# A Minibinder Against a DNA Processing Protein, Mutation by Mutation

Our target is the DNA processing protein from *Mycoplasmopsis fermentans*, possibly just one domain of it.

Target sequence: MQSNCKKEQILLIMKELIIYLSWKYEGNIWKIYEFLKTYKTVAQAKIDEVLNELKQKGIKYITAFDDNFPEILKNYRYSPYVLFYKGNIKILKLLETQNKNEVFIEWDFENKKILFTSLNSKGKSKIIYILDCGFNHLNKKINYKKELYITQFPFQTLPSKINQESSEKLLNCLFTA

Starting minibinder, our first baseline: EEEEDEEEEEEEDKEKITILTLFSKFLKYVDDIFFKDDDDDDKEPPPFFVIEKALELLLELLE

Co-folded model of the target and the binder:
């Protein structure tokens, strides 16, 4: 299995590691960054356990090392390194090109969500939800055509005041540029 | 057979360790460039840029 794509091998190693670290440190970018400065490694078996659980739970992700990571976040000093998601990721691309006049932000105090409205033909809405917790704590049926749920937190992370504040900043970054 | 599998596993671990060690060295190097002014006592999370630069250096070295 010798490949000329050394870059792909390196990127895979880095992507898998940063996903594992996001799981281990519950999205804390300080702890992740400090780990990356060490010479420590993580056994592939431990990484694979996390990746398999994400797959079993239907949780997808985009990372700092992926080309499709939101460009606006790359300049955000507190940007997460991994975004976990369920739903239609294409909505995120649409938001990046959408006229701001067609974007509505509504804060649901109980559900910590954003209402993003993009009127396609026939006036149908697309919605992005920014969560303050991991997907283990989301008890909703997802419309995979019209909805995108995003969180910086791994599946086990509980909601908290700190996580709510971090999610509000992420929301503001994504929608105010 | 089992020796062959063991050697393959050891080679993969060795290469992974090399890649991560080099990344960590580049990350420390880039981090030092952006934070060499010791008057700044607040340790901010590094910009996304620092990680991207460290990766770029790693890829240039290993290509």
């Amino acid at each position: 299995m010798q490949s000329n794509c050394k870059k792909e091998q390196i990127l895979l190693i880095m992507k898998e590691l940063i996903i594992y670290l996001s799981w281990k440190y519950e999205g804390n970018i300080w702890k992740i960054y400090e780990f990356l400065k060490t010479y420590k490694t993580v056994a592939q078996a431990k990484i694979d356990e996390v990746l398999n659980e994400l797959k079993q739970k239907g949780i997808k992700y985009i990372t700092a090392f992926d080309d499709n990571f939101p460009e606006i976040l790359k300049n955000y000093r507190y940007s997460p390194y991994v975004l976990f998601y369920k739903g239609n990721i294409k909505i995120l691309k649409l938001l990046e090109t959408q006229n701001k006049n067609e974007v509505f932000i509504e804060w649901d105090f109980e559900n910590k969500k954003i209402l993003f409205t993009s009127l396609n033909s026939k006036g149908k809405s697309k919605i992005i939800y920014i969560l303050d917790c991991g997907f283990n704590h989301l008890n909703k049926k997802i419309n995979y055509k019209k909805e995108l749920y995003i969180t910086q937190f791994p599946f086990q992370t509980l909601p908290s005041k700190i996580n709510q504040e971090s999610s509000e900043k992420l929301l503001n970054c994504l929608f105010t540029a | 057979e089992e020796e062959e599998d063991e050697e393959e596993e050891e080679e993969e671990d060795k290469e992974k360790i090399t890649i991560l060690t080099l990344f960590s060295k580049f990350l420390k190097y880039v981090d030092d460039i952006f934070f060499k002014d010791d008057d700044d006592d607040d340790k901010e999370p590094p910009p996304f840029f620092v990680i991207e630069k460290a990766l770029e250096l790693l890829l240039e070295l290993l290509e």

Every structure and every binding outcome here is computed; no measured affinities stand behind any of them.

## L59Y

We begin on the binder's second helix with L59Y, and this mutant outperforms the starting design in silico. It becomes the baseline. Leu59 packs against the target's Lys7 and Ile10, and Tyr59 touches the same two residues. So what changes is the kind of contact, not the partners. A plausible reason is that an aromatic ring suits this mixed spot, since it can lie against both a greasy isoleucine and a positively charged lysine. Nearby, Pro46 gains packing on Tyr76 of the target.

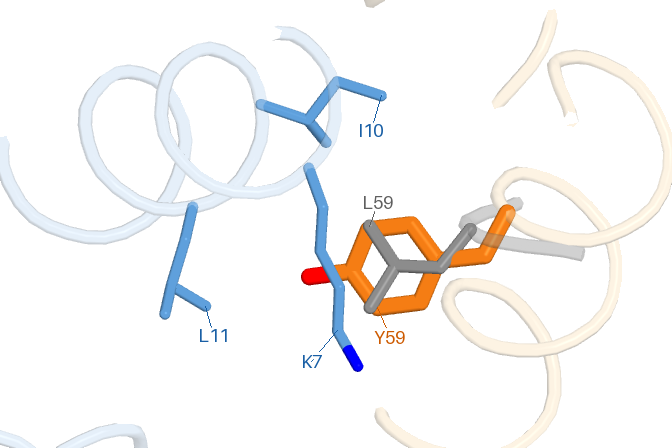
Close-up of L59Y, with the old side chain in gray, the new one in orange and the target's Lys7, Ile10 and Leu11 in blue. In every panel, a dashed line is a polar contact in that particular model; the description keeps to bonds found in a majority of the models.

## E15K

Now to the first helix, where the mutation is E15K. The mutant matches the baseline in silico, so the baseline stays. Glu15 forms a salt bridge with the target's Lys6. Lys15 carries the same charge as Lys6, and it settles into no steady contact at all. We might expect a penalty, yet none is predicted. Perhaps this salt bridge contributes little to the modelled binding.

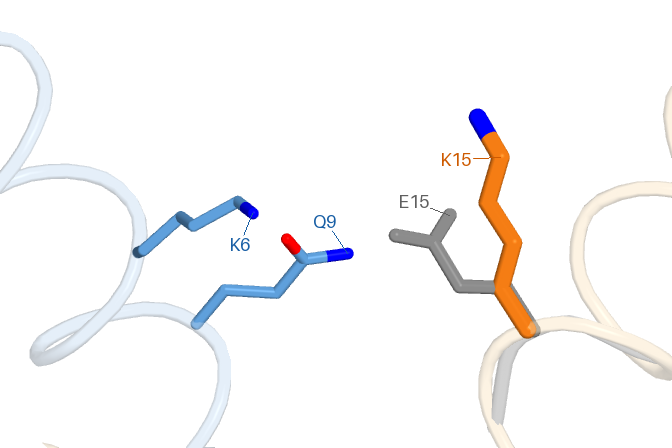
Close-up of E15K, with the target's Lys6 and Gln9.

## E2D and I17P

This mutant carries two mutations, E2D near the start of the chain and I17P in the first helix. Together they perform on a par with the baseline in silico, and we carry neither forward. Residue 2 touches nothing before or after. Ile17 packs on the target's Thr41, and Pro17 loses that. The neighbors suffer too: Glu15 drops its salt bridge with Lys6, and Lys16 lets go of Ile13 and Gln44. Proline generally fits poorly inside a helix, which may explain those losses. The contacts don't tell us why the outcome holds steady.

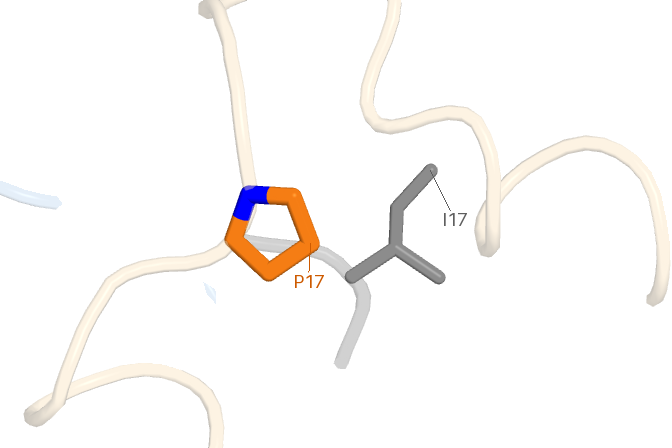
Close-up of I17P, with the old binder laid onto the new pose and no target residue close enough to be drawn.

## D41E

In the loop between the helices we try D41E, and the result is level with the baseline in silico. The baseline is unchanged. Asp41 reaches the target's Arg77 through a hydrogen bond from its own backbone, and Glu41 keeps that bond. The side chain keeps its negative charge and only grows longer. Since the backbone makes the contact, it is reasonable that the swap matters little.

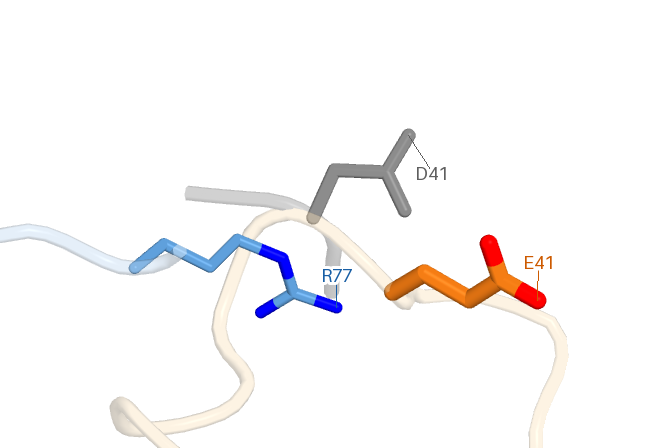
Close-up of D41E, with the target's Arg77.

## F48W

Phe48 opens the second helix, and here it becomes tryptophan: F48W. This mutant underperforms in silico, so we keep phenylalanine. Phe48 packs on the target's Ala64, Phe65 and Tyr81. Trp48 holds all three and adds Ile18, which sounds like a gain. But look next door: Pro46 loses its packing on Asn75, Tyr76 and Arg77. The larger ring may take up room at the cost of that neighboring loop.

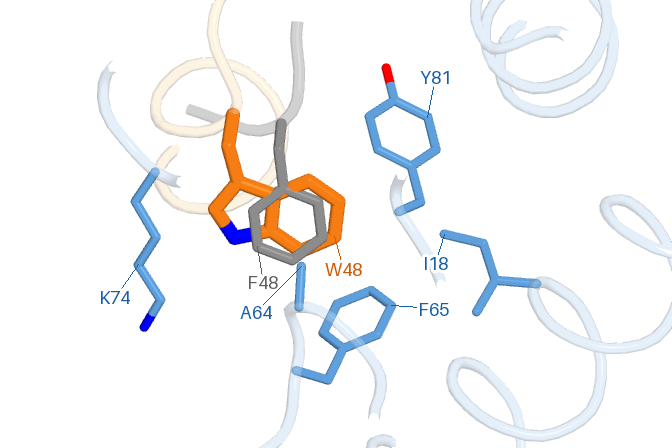
Close-up of F48W, with the target's Ile18, Ala64, Phe65, Lys74 and Tyr81.

## I19E

What if we put a charge on the greasy face of the first helix? The mutation is I19E, and the mutant underperforms the baseline in silico. We return to isoleucine. Ile19 packs on the target's Ile10. Glu19 still touches Ile10 and even gains a salt bridge with Lys6. The likely trouble is that a charged side chain is a poor partner for isoleucine, and the new salt bridge doesn't make up for it in the prediction.

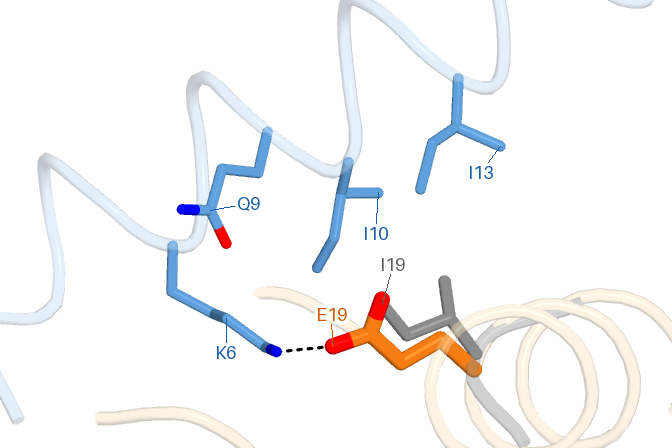
Close-up of I19E, with the target's Lys6, Gln9, Ile10 and Ile13.

## Y59I

Back to position 59, now with Y59I. In silico, this mutant falls short of the baseline, and Tyr59 stays. Ile59 packs on the same Lys7 and Ile10 of the target, just as tyrosine and the original leucine do. Once again the partner list can't separate them. The two aliphatic side chains both rank below the aromatic one, which fits the idea that the ring itself helps. The whole pose also shifts, though, and Asp31 loses its packing on Lys37, so the cause may not be purely local.

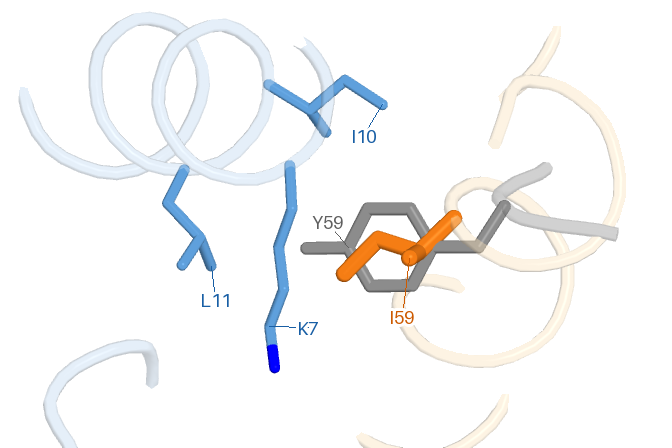
Close-up of Y59I, with the target's Lys7, Ile10 and Leu11.

## K28E

Lower on the first helix sits Lys28, and we reverse its charge with K28E. The mutant neither outperforms nor underperforms in silico; the baseline holds. Lys28 packs on the target's Lys37 and Tyr39. Glu28 gives up Lys37 but keeps Tyr39, now with a hydrogen bond to it. One contact goes and another arrives, and the two may simply offset each other.

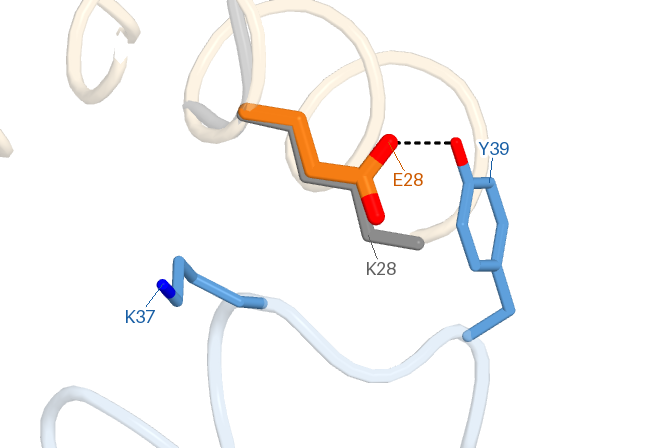
Close-up of K28E, with the target's Lys37 and Tyr39.

## K25E and P47I

Here are two mutations at once, K25E on the first helix and P47I on the second. The pair underperforms in silico, and both are dropped. Glu25 still packs on the target's Tyr39 and adds a hydrogen bond to it. Ile47 keeps all of Pro47's partners: Trp30, Tyr33 and Tyr81. The losses lie elsewhere, where Pro46 leaves Arg77 and Val50 leaves Tyr33. The direct contacts don't explain the drop, and we can't say which mutation is responsible.

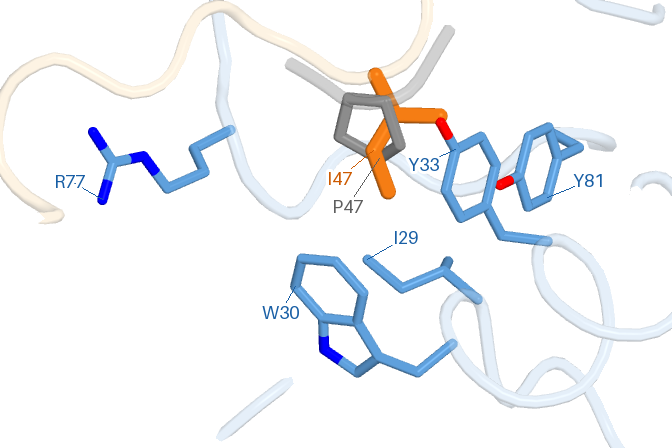
Close-up of P47I, with the target's Ile29, Trp30, Tyr33, Arg77 and Tyr81.

## F23A and F35M

Another pair: F23A on the first helix and F35M in the loop after it. In silico, the double mutant matches the baseline, which we keep. Phe23 packs on the target's Met14 and Leu36, and Ala23 is too small to hold either. Met35, meanwhile, packs on Trp30, where Phe35 has only a slight contact with Tyr33. Ile19 also gains Ile13, and Leu55 gains Met14. These new greasy contacts may compensate for the lost ring, but the pair can't show what F23A does alone.

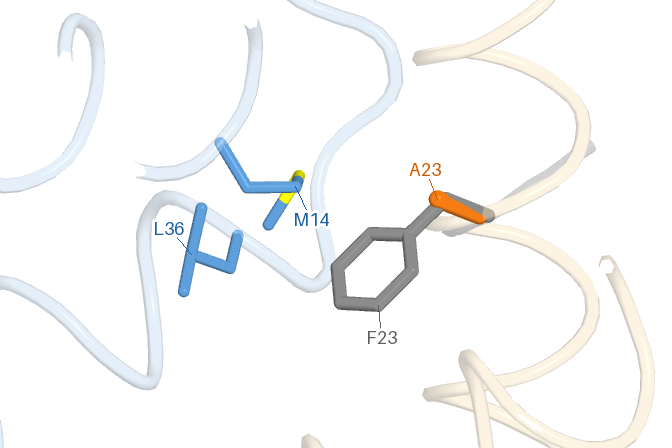
Close-up of F23A, with the target's Met14 and Leu36.

## E9L

Near the front of the binder we swap a charge for a greasy side chain, E9L. The outcome in silico is about even, so the baseline remains. The side chain of Glu9 forms a hydrogen bond to the backbone of the target's Ala45. Leu9 can't form that bond, and it finds no steady contact of its own. Leu20 picks up Thr41 in the same model. Perhaps the bond at this outer position is worth little.

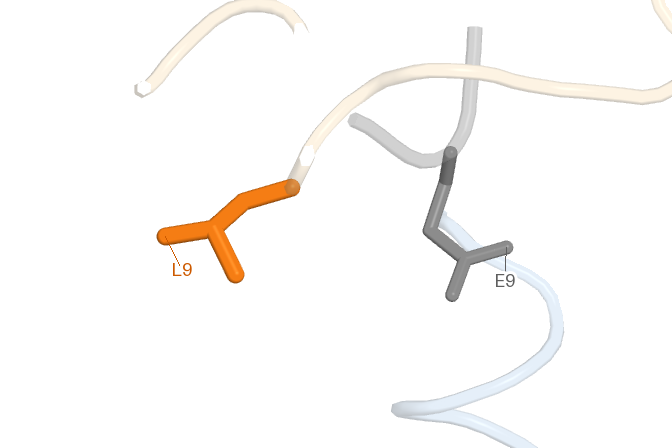
Close-up of E9L, with the old binder laid onto the new pose and no target residue close enough to be drawn.

## K28N and E44Q

We revisit position 28 with K28N, joined by E44Q in the loop. This double mutant outperforms the baseline in silico, and both mutations are carried forward. Asn28 keeps packing on the target's Lys37 and its side chain bonds to that residue's backbone, while Tyr39 is let go. Gln44, like Glu44, only grazes Arg77. A short, neutral amide may suit the spot beside Lys37. Shedding the positive charge can't be the whole story, because K28E does that too and merely breaks even. And since the two mutations come together, neither earns the credit alone.

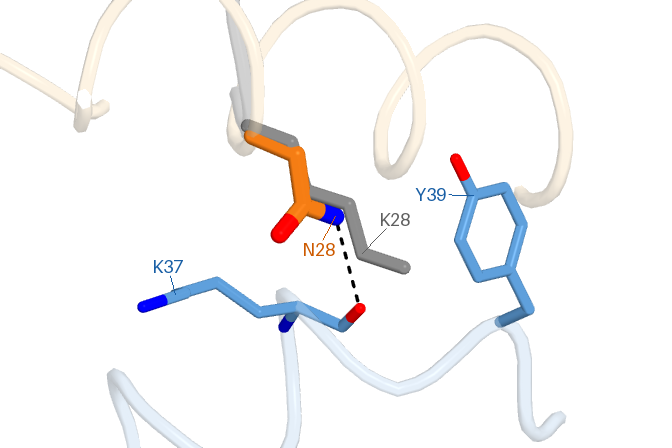
Close-up of K28N, with the target's Lys37 and Tyr39.

## L20I

With the new baseline in hand, we test a subtle change in the first helix, L20I. It underperforms in silico, and leucine stays. Ile20 packs on the same target residues as Leu20: Ile13, Leu17 and Thr41. Size and greasiness are nearly identical, so only the shape of the side chain differs. Farther away, Phe35 loses Trp30 and Phe48 trades Phe65 for Phe69 and Lys74. The local contacts leave the drop unexplained.

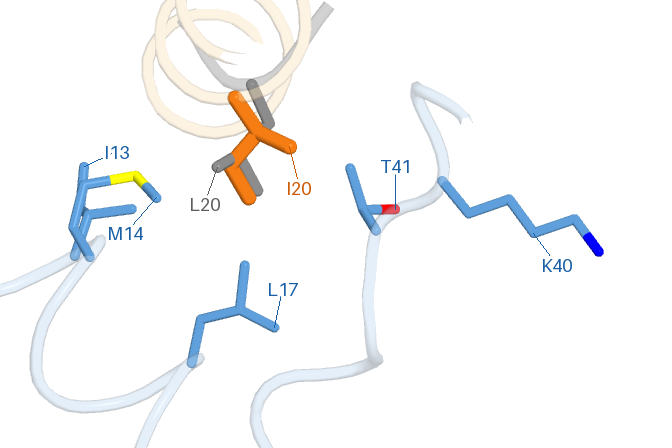
Close-up of L20I, with the target's Ile13, Met14, Leu17, Lys40 and Thr41.

## L20T and P45I

Same position, different chemistry: L20T, together with P45I in the loop. The pair underperforms the baseline in silico, and we set it aside. Thr20 makes only slight contact with the target's Ile13, Met14, Leu17 and Thr41. Residue 45 has no steady partner as proline or as isoleucine. A smaller, more polar side chain probably fills this greasy patch less well, but with two mutations we should hold that thought loosely.

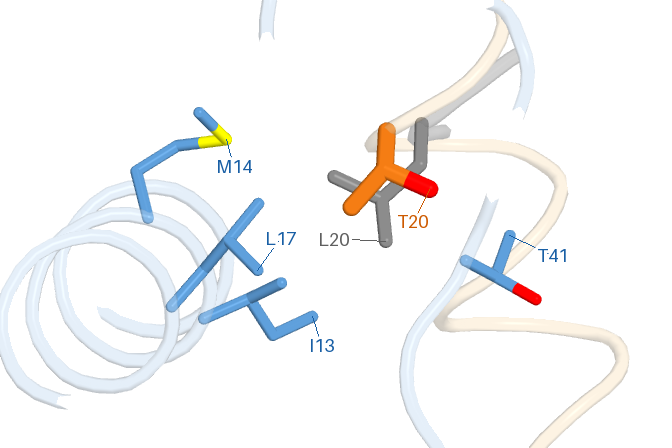
Close-up of L20T in the mutant that also carries P45I, with the target's Ile13, Met14, Leu17 and Thr41.

## D31E

Next comes D31E, which lengthens an acid without changing its charge. The mutant underperforms in silico, so Asp31 is retained. Both side chains do the same listed jobs: a hydrogen bond to the target's Tyr33, a salt bridge with Lys37, and packing on both. The differences appear elsewhere, as Phe35 loses Trp30 and Tyr33 and Pro46 loses Asn75. Perhaps the longer side chain fits less neatly, though the contacts at position 31 don't show it.

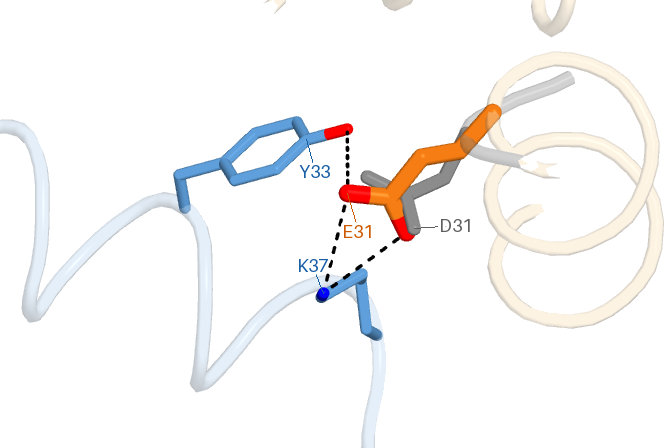
Close-up of D31E, with the target's Tyr33 and Lys37.

## L20T

Now L20T by itself, with Pro45 left in place. It too underperforms in silico, and the baseline stands. Thr20 again only brushes Ile13, Met14, Leu17 and Thr41 of the target. This mutant isolates the change: L20T is enough to lower the prediction without P45I. The inference about lost greasy contact now rests on firmer ground.

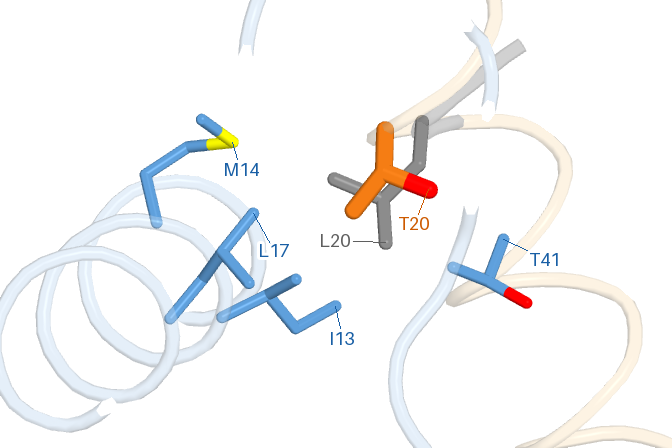
Close-up of L20T alone, with the target's Ile13, Met14, Leu17 and Thr41.

## The design we end with

The best design carries L59Y, K28N and E44Q, and it far outperforms the starting design in silico.

Final sequence: EEEEDEEEEEEEDKEKITILTLFSKFLNYVDDIFFKDDDDDDKQPPPFFVIEKALELLYELLE

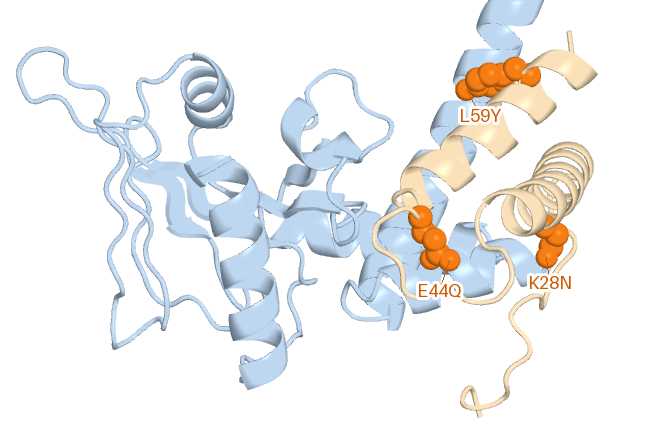
The whole final complex, with the target in pale blue, the binder in pale orange and the side chains that differ from the start as orange spheres.

## What this target wants from a binder

The predictions favor a greasy stripe along the first helix, facing the target's Ile10, Ile13, Leu17 and Leu36. Leucine is the best of three side chains tried at position 20, ahead of isoleucine and threonine. Position 19 favors isoleucine over glutamate, even though glutamate finds a salt bridge. Phe23 belongs to this stripe, but its importance stays open, because F23A was tried only alongside F35M.

At the edge near Lys37, the predictions favor aspartate at 31 over the longer glutamate. Asparagine at 28 looks promising, with the caution that it arrived with E44Q.

On the second helix, an aromatic side chain is favored at 59, beside Lys7 and Ile10, over leucine and isoleucine. Aromatic isn't always better when larger, though: at 48, phenylalanine is preferred to tryptophan.

The outer polar contacts of Glu15 and Glu9 appear replaceable, one at a time. What the predictions advise against is charge or lost bulk in the greasy stripe, and judging a mutation by its own contacts alone. Several mutants here keep every local partner and still fall behind.